Antibody Fv variants against a Flavobacterium phasin domain-containing protein

The target is a phasin domain-containing protein from Flavobacterium: MEMFSKKERKQLQEISKKNTQLFKEAVKEIEEVYADLNNAYSAIDTVTEEFIKFTEEIKPKVEEADIVKMQAFAKKLAKVDKVARDAVRDVRDVLRSTKKRLKEIQREVN

The starting Fv, numbered sequentially along each chain: VH: QVQLVQSGAEVKKPGSSVKVSCKASGYTIFYRATNWVRQAPGQGLEYLGIISLLMDILNYNEKFKGRVTITADKSTSTAYMELSSLRSEDTAVYYCARDGKITQPSLRAFDVWGQGTMVTVSS VL: DVVMTQSPLSLPVTLGQPASISCRSSQSLEEADDGYLLYWFQQRPGQSPRRLIYQASKRSSGVPDRFSGSGSGTDFTLKISRVEAEDVGVYYCMQALQLPYTFGQGTKLEIK

Backbone model:
């Protein structure tokens, strides 16, 4: 059964094309942000691991008061690392959701 | 060299408690998570819980209904697991194991294991 | 809790032949951009377990390349391309997606 006129079907196709284009652009932009955040997180995580490795190396050469300060800095760095990791996760979830919606729109067009 | 050395074997009566130690050498326990796992004779592995002083992680397997207490002492670089109200089915080898990554322990879990501590619960 | 199911539970293998162990989880083990939080451990007779594979497919340091891990979602496989006598022991999969971490039942590998 024909649900819509020929003119109405053509209009729906044009709207669907515009929606597909908008979501493709959104996916592309989100992918770029995700890549940048991933790179930033990777750098922060590397610094965290290297800082702690360094503190282990110098532990026999420093005073207890210095060790306490280094552990306090390690806690701050761990917090920064967690914030960065959470940001990457949040953007990844938006990317997945946007890609899923794009697939749904493309399936509807066909 | 990174090692986890556990306390010696124990024989316990039902209803008592046991406290197993796990001393870290070659690294400082403050920075890395320590996990506890047990294995009854001829059986598989069972997870007990985890502690990380740096990441403020402390979590227990609910199966043990609050009978497990996990602590760590950064001054001696030693982790502890205490199991109370012991039963015969608690007879097992108890293992500690550290995680190989500091900030996301689950990504490199259990990279170094202790030698195990046999706990025998018998009447 | 995530349920981990291994098969087979007993695996007799002829020396030099391949071996394959299956592990299935009750939910997907995918964690963000970190892949799958699935582990394989080997426990030789009388020894502590040791980690063979992390993130489903990555070998730990010192693990021979005859060991490989694969799979996705809920289905994972440990393969040994050519079984050697030193491979005798029990193999466990484990999920680290959520606490408590949970293990498969174990697969006992023996030489026929």

All structures and outcomes here are computed predictions, not laboratory measurements.

Trial 1. The edit is D to G at light-chain position 33, in CDR-L1, where aspartate hydrogen-bonds to target Y34 and N38 and rests against Y34. The variant is predicted to bind about as well, so the starting design remains the incumbent. Glycine reaches target Y34 through a backbone hydrogen bond, suggesting the side chain is dispensable.

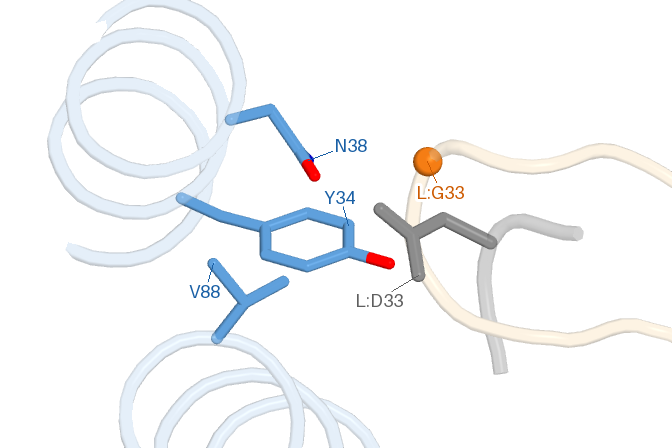
Light-chain D33 (old side chain, gray) to G (new, orange), with target Y34, N38 and V88 in blue. Here and below, any dashes link polar atoms that lie close in one sampled model; the description keeps to bonds found in a majority of the models.

Trial 2. The same aspartate, partner to target Y34 and N38, changes from D to W at light-chain position 33. Think of this as neutral for predicted binding; the incumbent stays. Tryptophan lies against target N38, Y41 and V88, perhaps trading hydrogen bonds for packing of similar value.

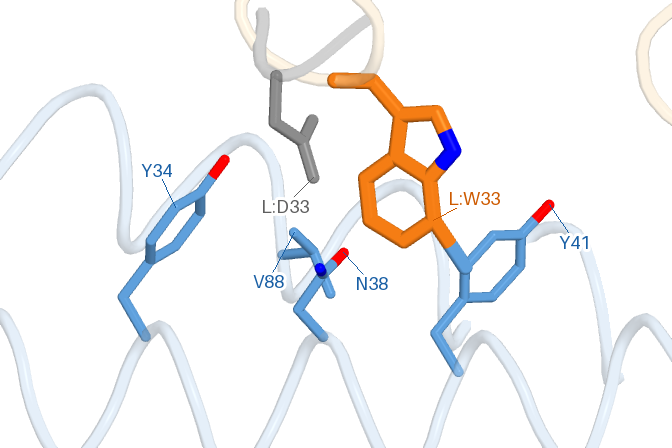
Light-chain D33 to W, with target Y34, N38, Y41 and V88.

Trial 3. L to S at heavy-chain position 54, in CDR-H2, replaces a leucine nestled against target A74, K75 and A78, its backbone hydrogen-bonded to K75. Incorporating serine is expected to reduce affinity sharply, and leucine stays. The variant cannot be placed reliably on the target. A small polar residue probably leaves this nonpolar patch poorly covered.

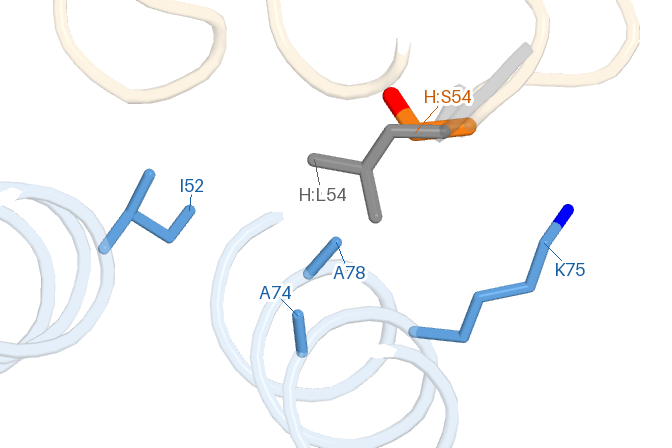
Heavy-chain L54 to S, laid onto the incumbent's pose, with target I52, A74, K75 and A78.

Trial 4. Y to F at heavy-chain position 31, in CDR-H1, alters a tyrosine that contacts target I52, E56 and Q71 and hydrogen-bonds to T55. Per the model, this probably impairs recognition, so tyrosine stays. The resulting pose is uncertain, but phenylalanine lacks only the hydroxyl, which suggests the bond to target T55 matters.

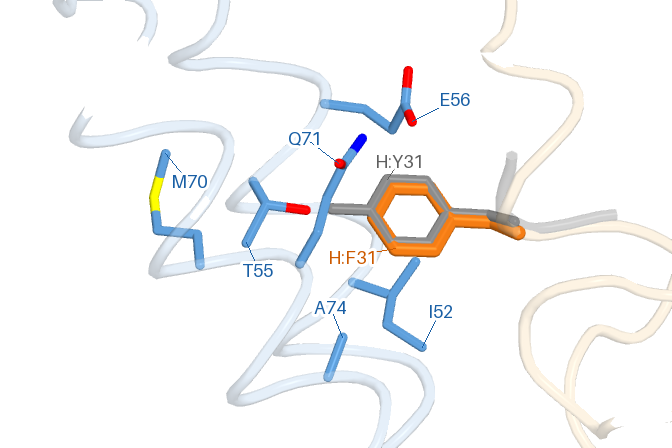
Heavy-chain Y31 to F, with target I52, T55, E56 and Q71.

Trial 5. D to E at heavy-chain position 56, in CDR-H2, lengthens a side chain salt-bridged to target K75. The variant is predicted to be about as able to bind, and the incumbent holds. Glutamate only grazes that lysine, and heavy-chain L53 loses its backbone bond to it, so a close salt bridge seems optional.

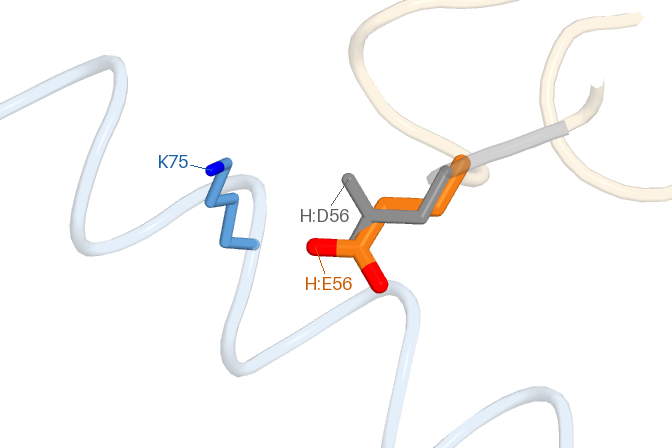
Heavy-chain D56 to E, with target K75.

Trial 6. L to N at heavy-chain position 53 changes a CDR-H2 residue whose backbone hydrogen-bonds to target K75. Think of it as neutral for modelled binding; leucine stays. The bond survives, probably because it needs no particular side chain, although heavy-chain F30 and L54 stop packing against that lysine.

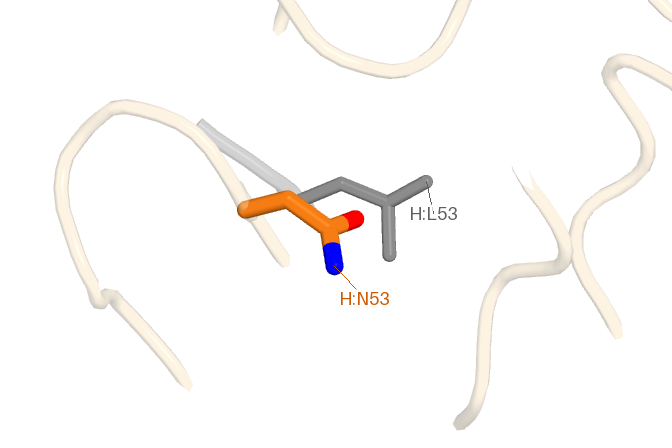
Heavy-chain L53 to N, with no target residue close enough to draw.

Trial 7. D to Y at heavy-chain position 56 puts an aromatic ring where aspartate pairs with target K75. Incorporating it is predicted to cut affinity greatly, and the edit is dropped. No dependable pose emerges. Since glutamate is tolerated, the likely cause is lost negative charge, added bulk or both.

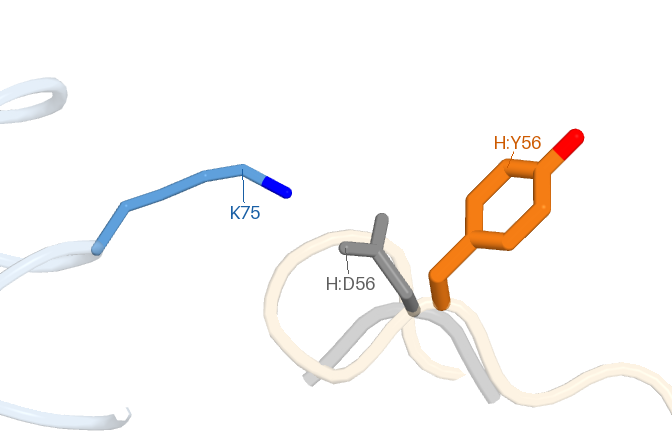
Heavy-chain D56 to Y, laid onto the incumbent's pose, with target K75.

Trial 8. R to Y at heavy-chain position 32, in CDR-H1, replaces an arginine with no consistent target contact. Per the model, this probably enhances recognition greatly, and the variant becomes the incumbent. Tyrosine merely brushes target K53, while light-chain D33 loses its bond to target N38. These contacts don't explain the gain, though removing a positive charge near a target lysine may relieve repulsion.

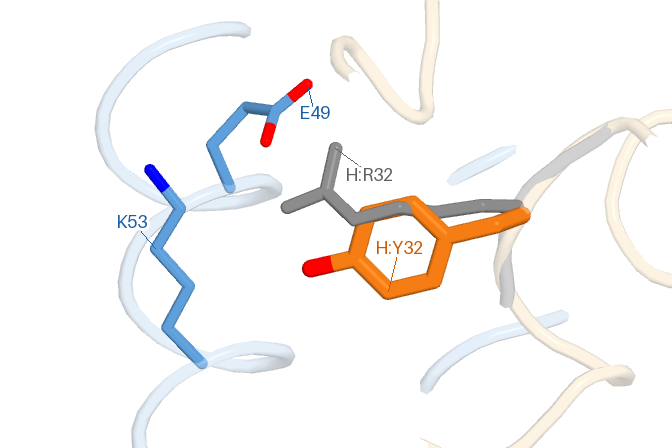
Heavy-chain R32 to Y, with target E49 and K53.

Trial 9. Next is I to L at heavy-chain position 102, in CDR-H3, where isoleucine sits against target E49 and I52 and makes a backbone hydrogen bond to E49. The variant is predicted to be less able to bind and is set aside. Leucine keeps those contacts. Elsewhere, light-chain D33 gains packing with target Y34, and heavy-chain L54 loses packing with target K75. Different branching may shift the fit, but the cause is unclear.

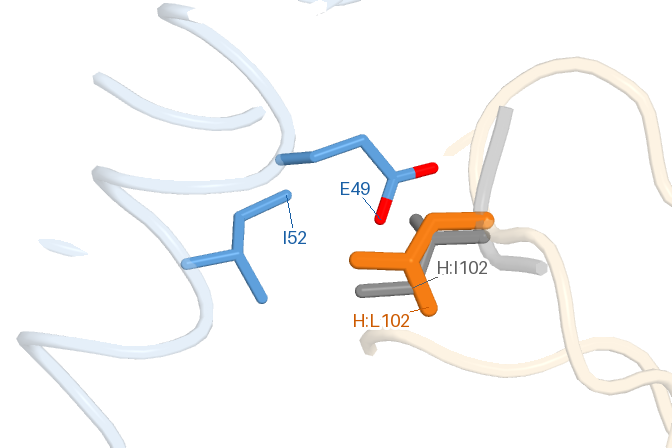
Heavy-chain I102 to L, with target E49 and I52.

Trial 10. M to N at heavy-chain position 55, in CDR-H2, replaces a methionine leaning on target A78. Think of this as making little difference to predicted binding; methionine stays. Asparagine hardly reaches that alanine, while light-chain E30 gains a salt bridge to target R96, possibly offsetting the loss.

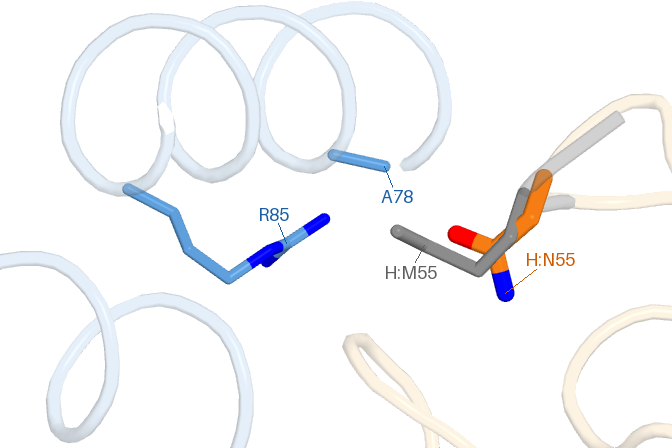
Heavy-chain M55 to N, with target A78 and R85.

Trial 11. D to Q at light-chain position 33 changes an aspartate that now hydrogen-bonds to target Y34 and salt-bridges to R92. Incorporating glutamine is not expected to alter affinity appreciably, so the incumbent stands. It hydrogen-bonds to target Y34 and N38, and the missing charge appears unimportant.

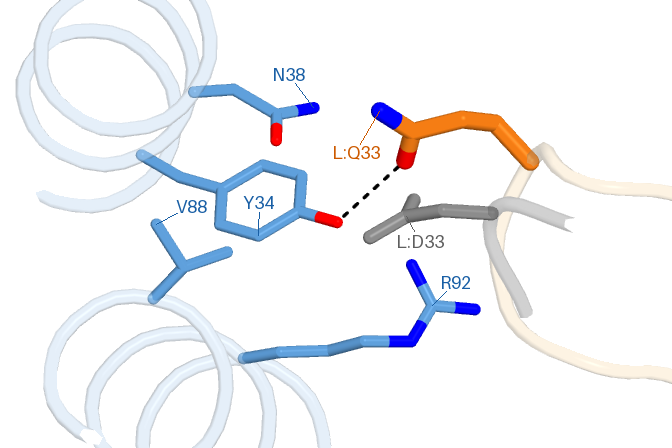
Light-chain D33 to Q, with target Y34, N38, V88 and R92.

Trial 12. L to F at heavy-chain position 54 enlarges the residue covering target A74, K75 and A78. Per the model, this probably impairs recognition, and leucine is retained. Phenylalanine keeps those contacts and adds target I52. New contacts also link heavy-chain Y31 to target E56, heavy-chain T103 to target E49 and light-chain D33 to target N38. However, heavy-chain T28 loses its hydrogen bonds to target E56 and K59, suggesting the ring fits only by displacing CDR-H1.

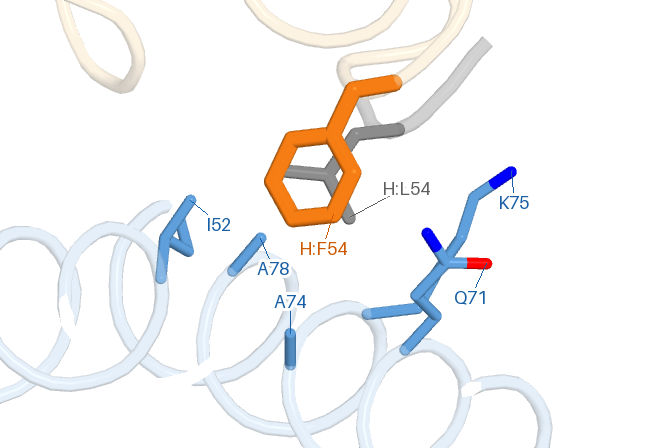
Heavy-chain L54 to F, with target I52, A74, K75 and A78.

Trial 13. T to Y at heavy-chain position 103, in CDR-H3, replaces a threonine tucked against target T48 and D81. Its side chain hydrogen-bonds to target D45 and E49, and its backbone to E49 and R85. The variant is predicted to bind less well and is not kept. Tyrosine contacts target T48, I52, L77, A78 and D81, but those hydrogen bonds vanish, and heavy-chain I102 lets go of target E49. Extra packing apparently cannot replace the polar network.

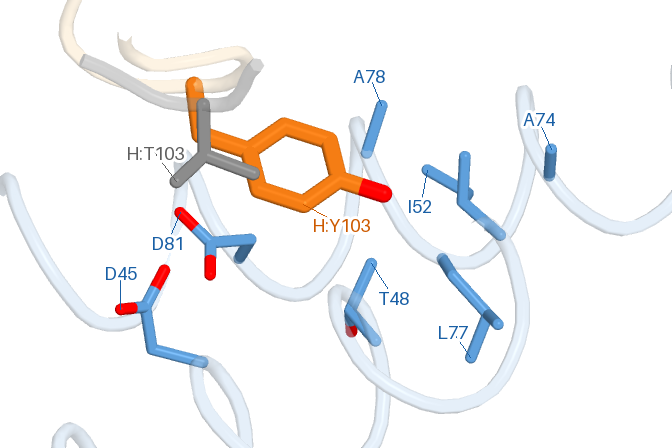
Heavy-chain T103 to Y, with target D45, T48, I52, L77, A78 and D81.

Trial 14. T to N at heavy-chain position 103 swaps that same threonine, bonded to target D45, E49 and R85, for an amide. Think of it as a downgrade to predicted binding; threonine stays. Asparagine bonds and packs with target D81 alone, so polarity without threonine's shape seems insufficient.

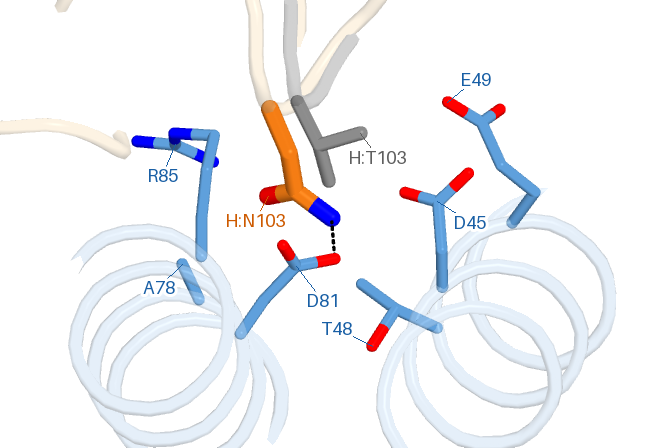
Heavy-chain T103 to N, with target D45, T48, E49, D81 and R85.

Trial 15. I to A at heavy-chain position 102 shortens the residue that meets target E49 and I52 and bonds to E49 through its backbone. Incorporating alanine is predicted to boost affinity, and this variant, which keeps heavy-chain Y32, becomes the incumbent. Alanine only skims target I52, but heavy-chain M55 gains packing with target K82, and heavy-chain T103 trades target T48 for A78. Less bulk may let the loops settle more comfortably, which leucine would not allow.

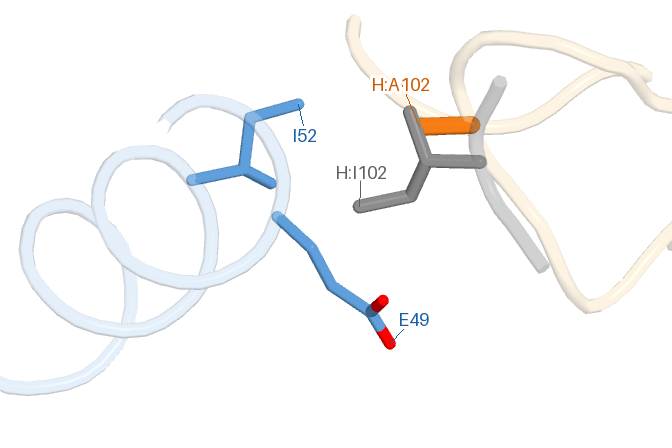
Heavy-chain I102 to A, with target E49 and I52.

Trial 16. T to K at heavy-chain position 103 replaces a threonine now hydrogen-bonded to target D45, D81 and, through its backbone, R85, and seated against A78 and D81. Per the model, this probably impairs recognition severely, so the incumbent holds. Lysine salt-bridges to target D45 and lies along D45, T48 and D81, but the hydrogen bonds disappear and heavy-chain M55 leaves target K82. The charge suits this acidic patch, yet the side chain is probably too long.

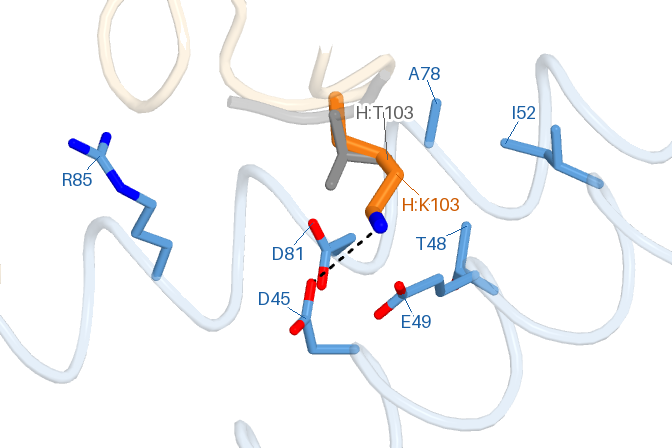
Heavy-chain T103 to K, with target D45, T48, A78, D81 and R85.

Trial 17. L to E at heavy-chain position 53 adds a negative charge where the backbone hydrogen-bonds to target K75. The variant is predicted to be about as able to bind, and leucine stays. The bond persists, again suggesting that the backbone does the work here.

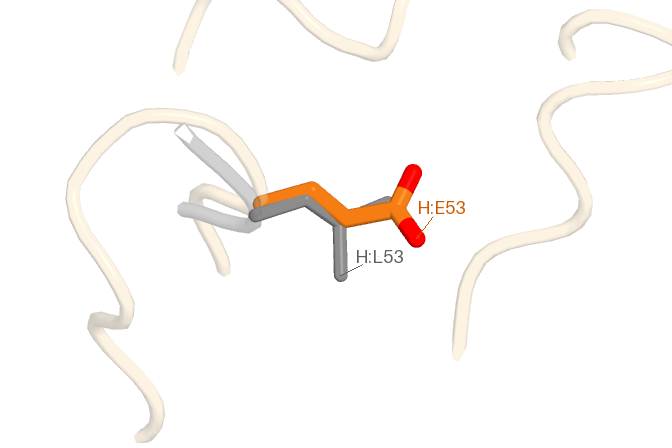
Heavy-chain L53 to E, with no target residue close enough to draw.

The best design overall carries two heavy-chain edits, R to Y at position 32 and I to A at position 102. It has a confidently modelled interface and is predicted to bind far better than the start: VH: QVQLVQSGAEVKKPGSSVKVSCKASGYTIFYYATNWVRQAPGQGLEYLGIISLLMDILNYNEKFKGRVTITADKSTSTAYMELSSLRSEDTAVYYCARDGKATQPSLRAFDVWGQGTMVTVSS VL: DVVMTQSPLSLPVTLGQPASISCRSSQSLEEADDGYLLYWFQQRPGQSPRRLIYQASKRSSGVPDRFSGSGSGTDFTLKISRVEAEDVGVYYCMQALQLPYTFGQGTKLEIK

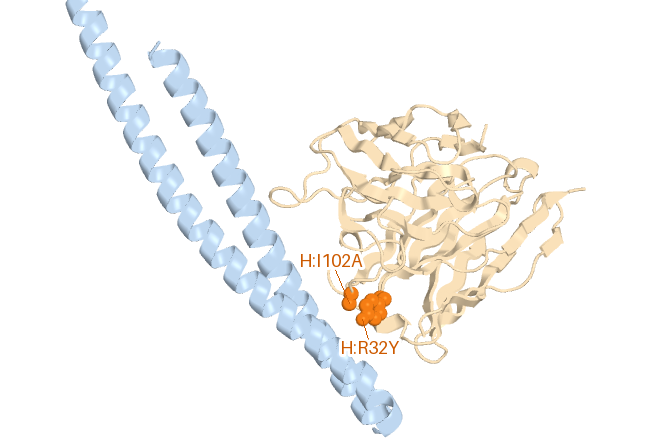
The final complex, with the target pale blue, the binder pale orange and the side chains that differ from the start as orange spheres.

On this helical target, the predictions favor an interface carried mainly by the heavy-chain loops. Heavy-chain position 31 prefers tyrosine, whose hydroxyl reaches target T55. Heavy-chain 54 wants a medium hydrophobic side chain such as leucine over target A74, K75 and A78, and heavy-chain 103 wants compact threonine, hydrogen-bonding to target D45 and D81. Around these, the heavy chain fares best with tyrosine rather than arginine at 32, an acidic residue at 56 and small alanine at 102. Heavy-chain T28 bonds to target E56 and K59, and heavy-chain K101 pairs with target D45 and E49, though neither is varied here.

Heavy-chain 53 and 55 and light-chain 33 tolerate the edits tried. What the predictions disfavor in the heavy chain is losing the hydroxyl at 31, a small polar or large aromatic residue at 54, tyrosine at 56, leucine at 102 and larger replacements at 103, even when they bring new contacts.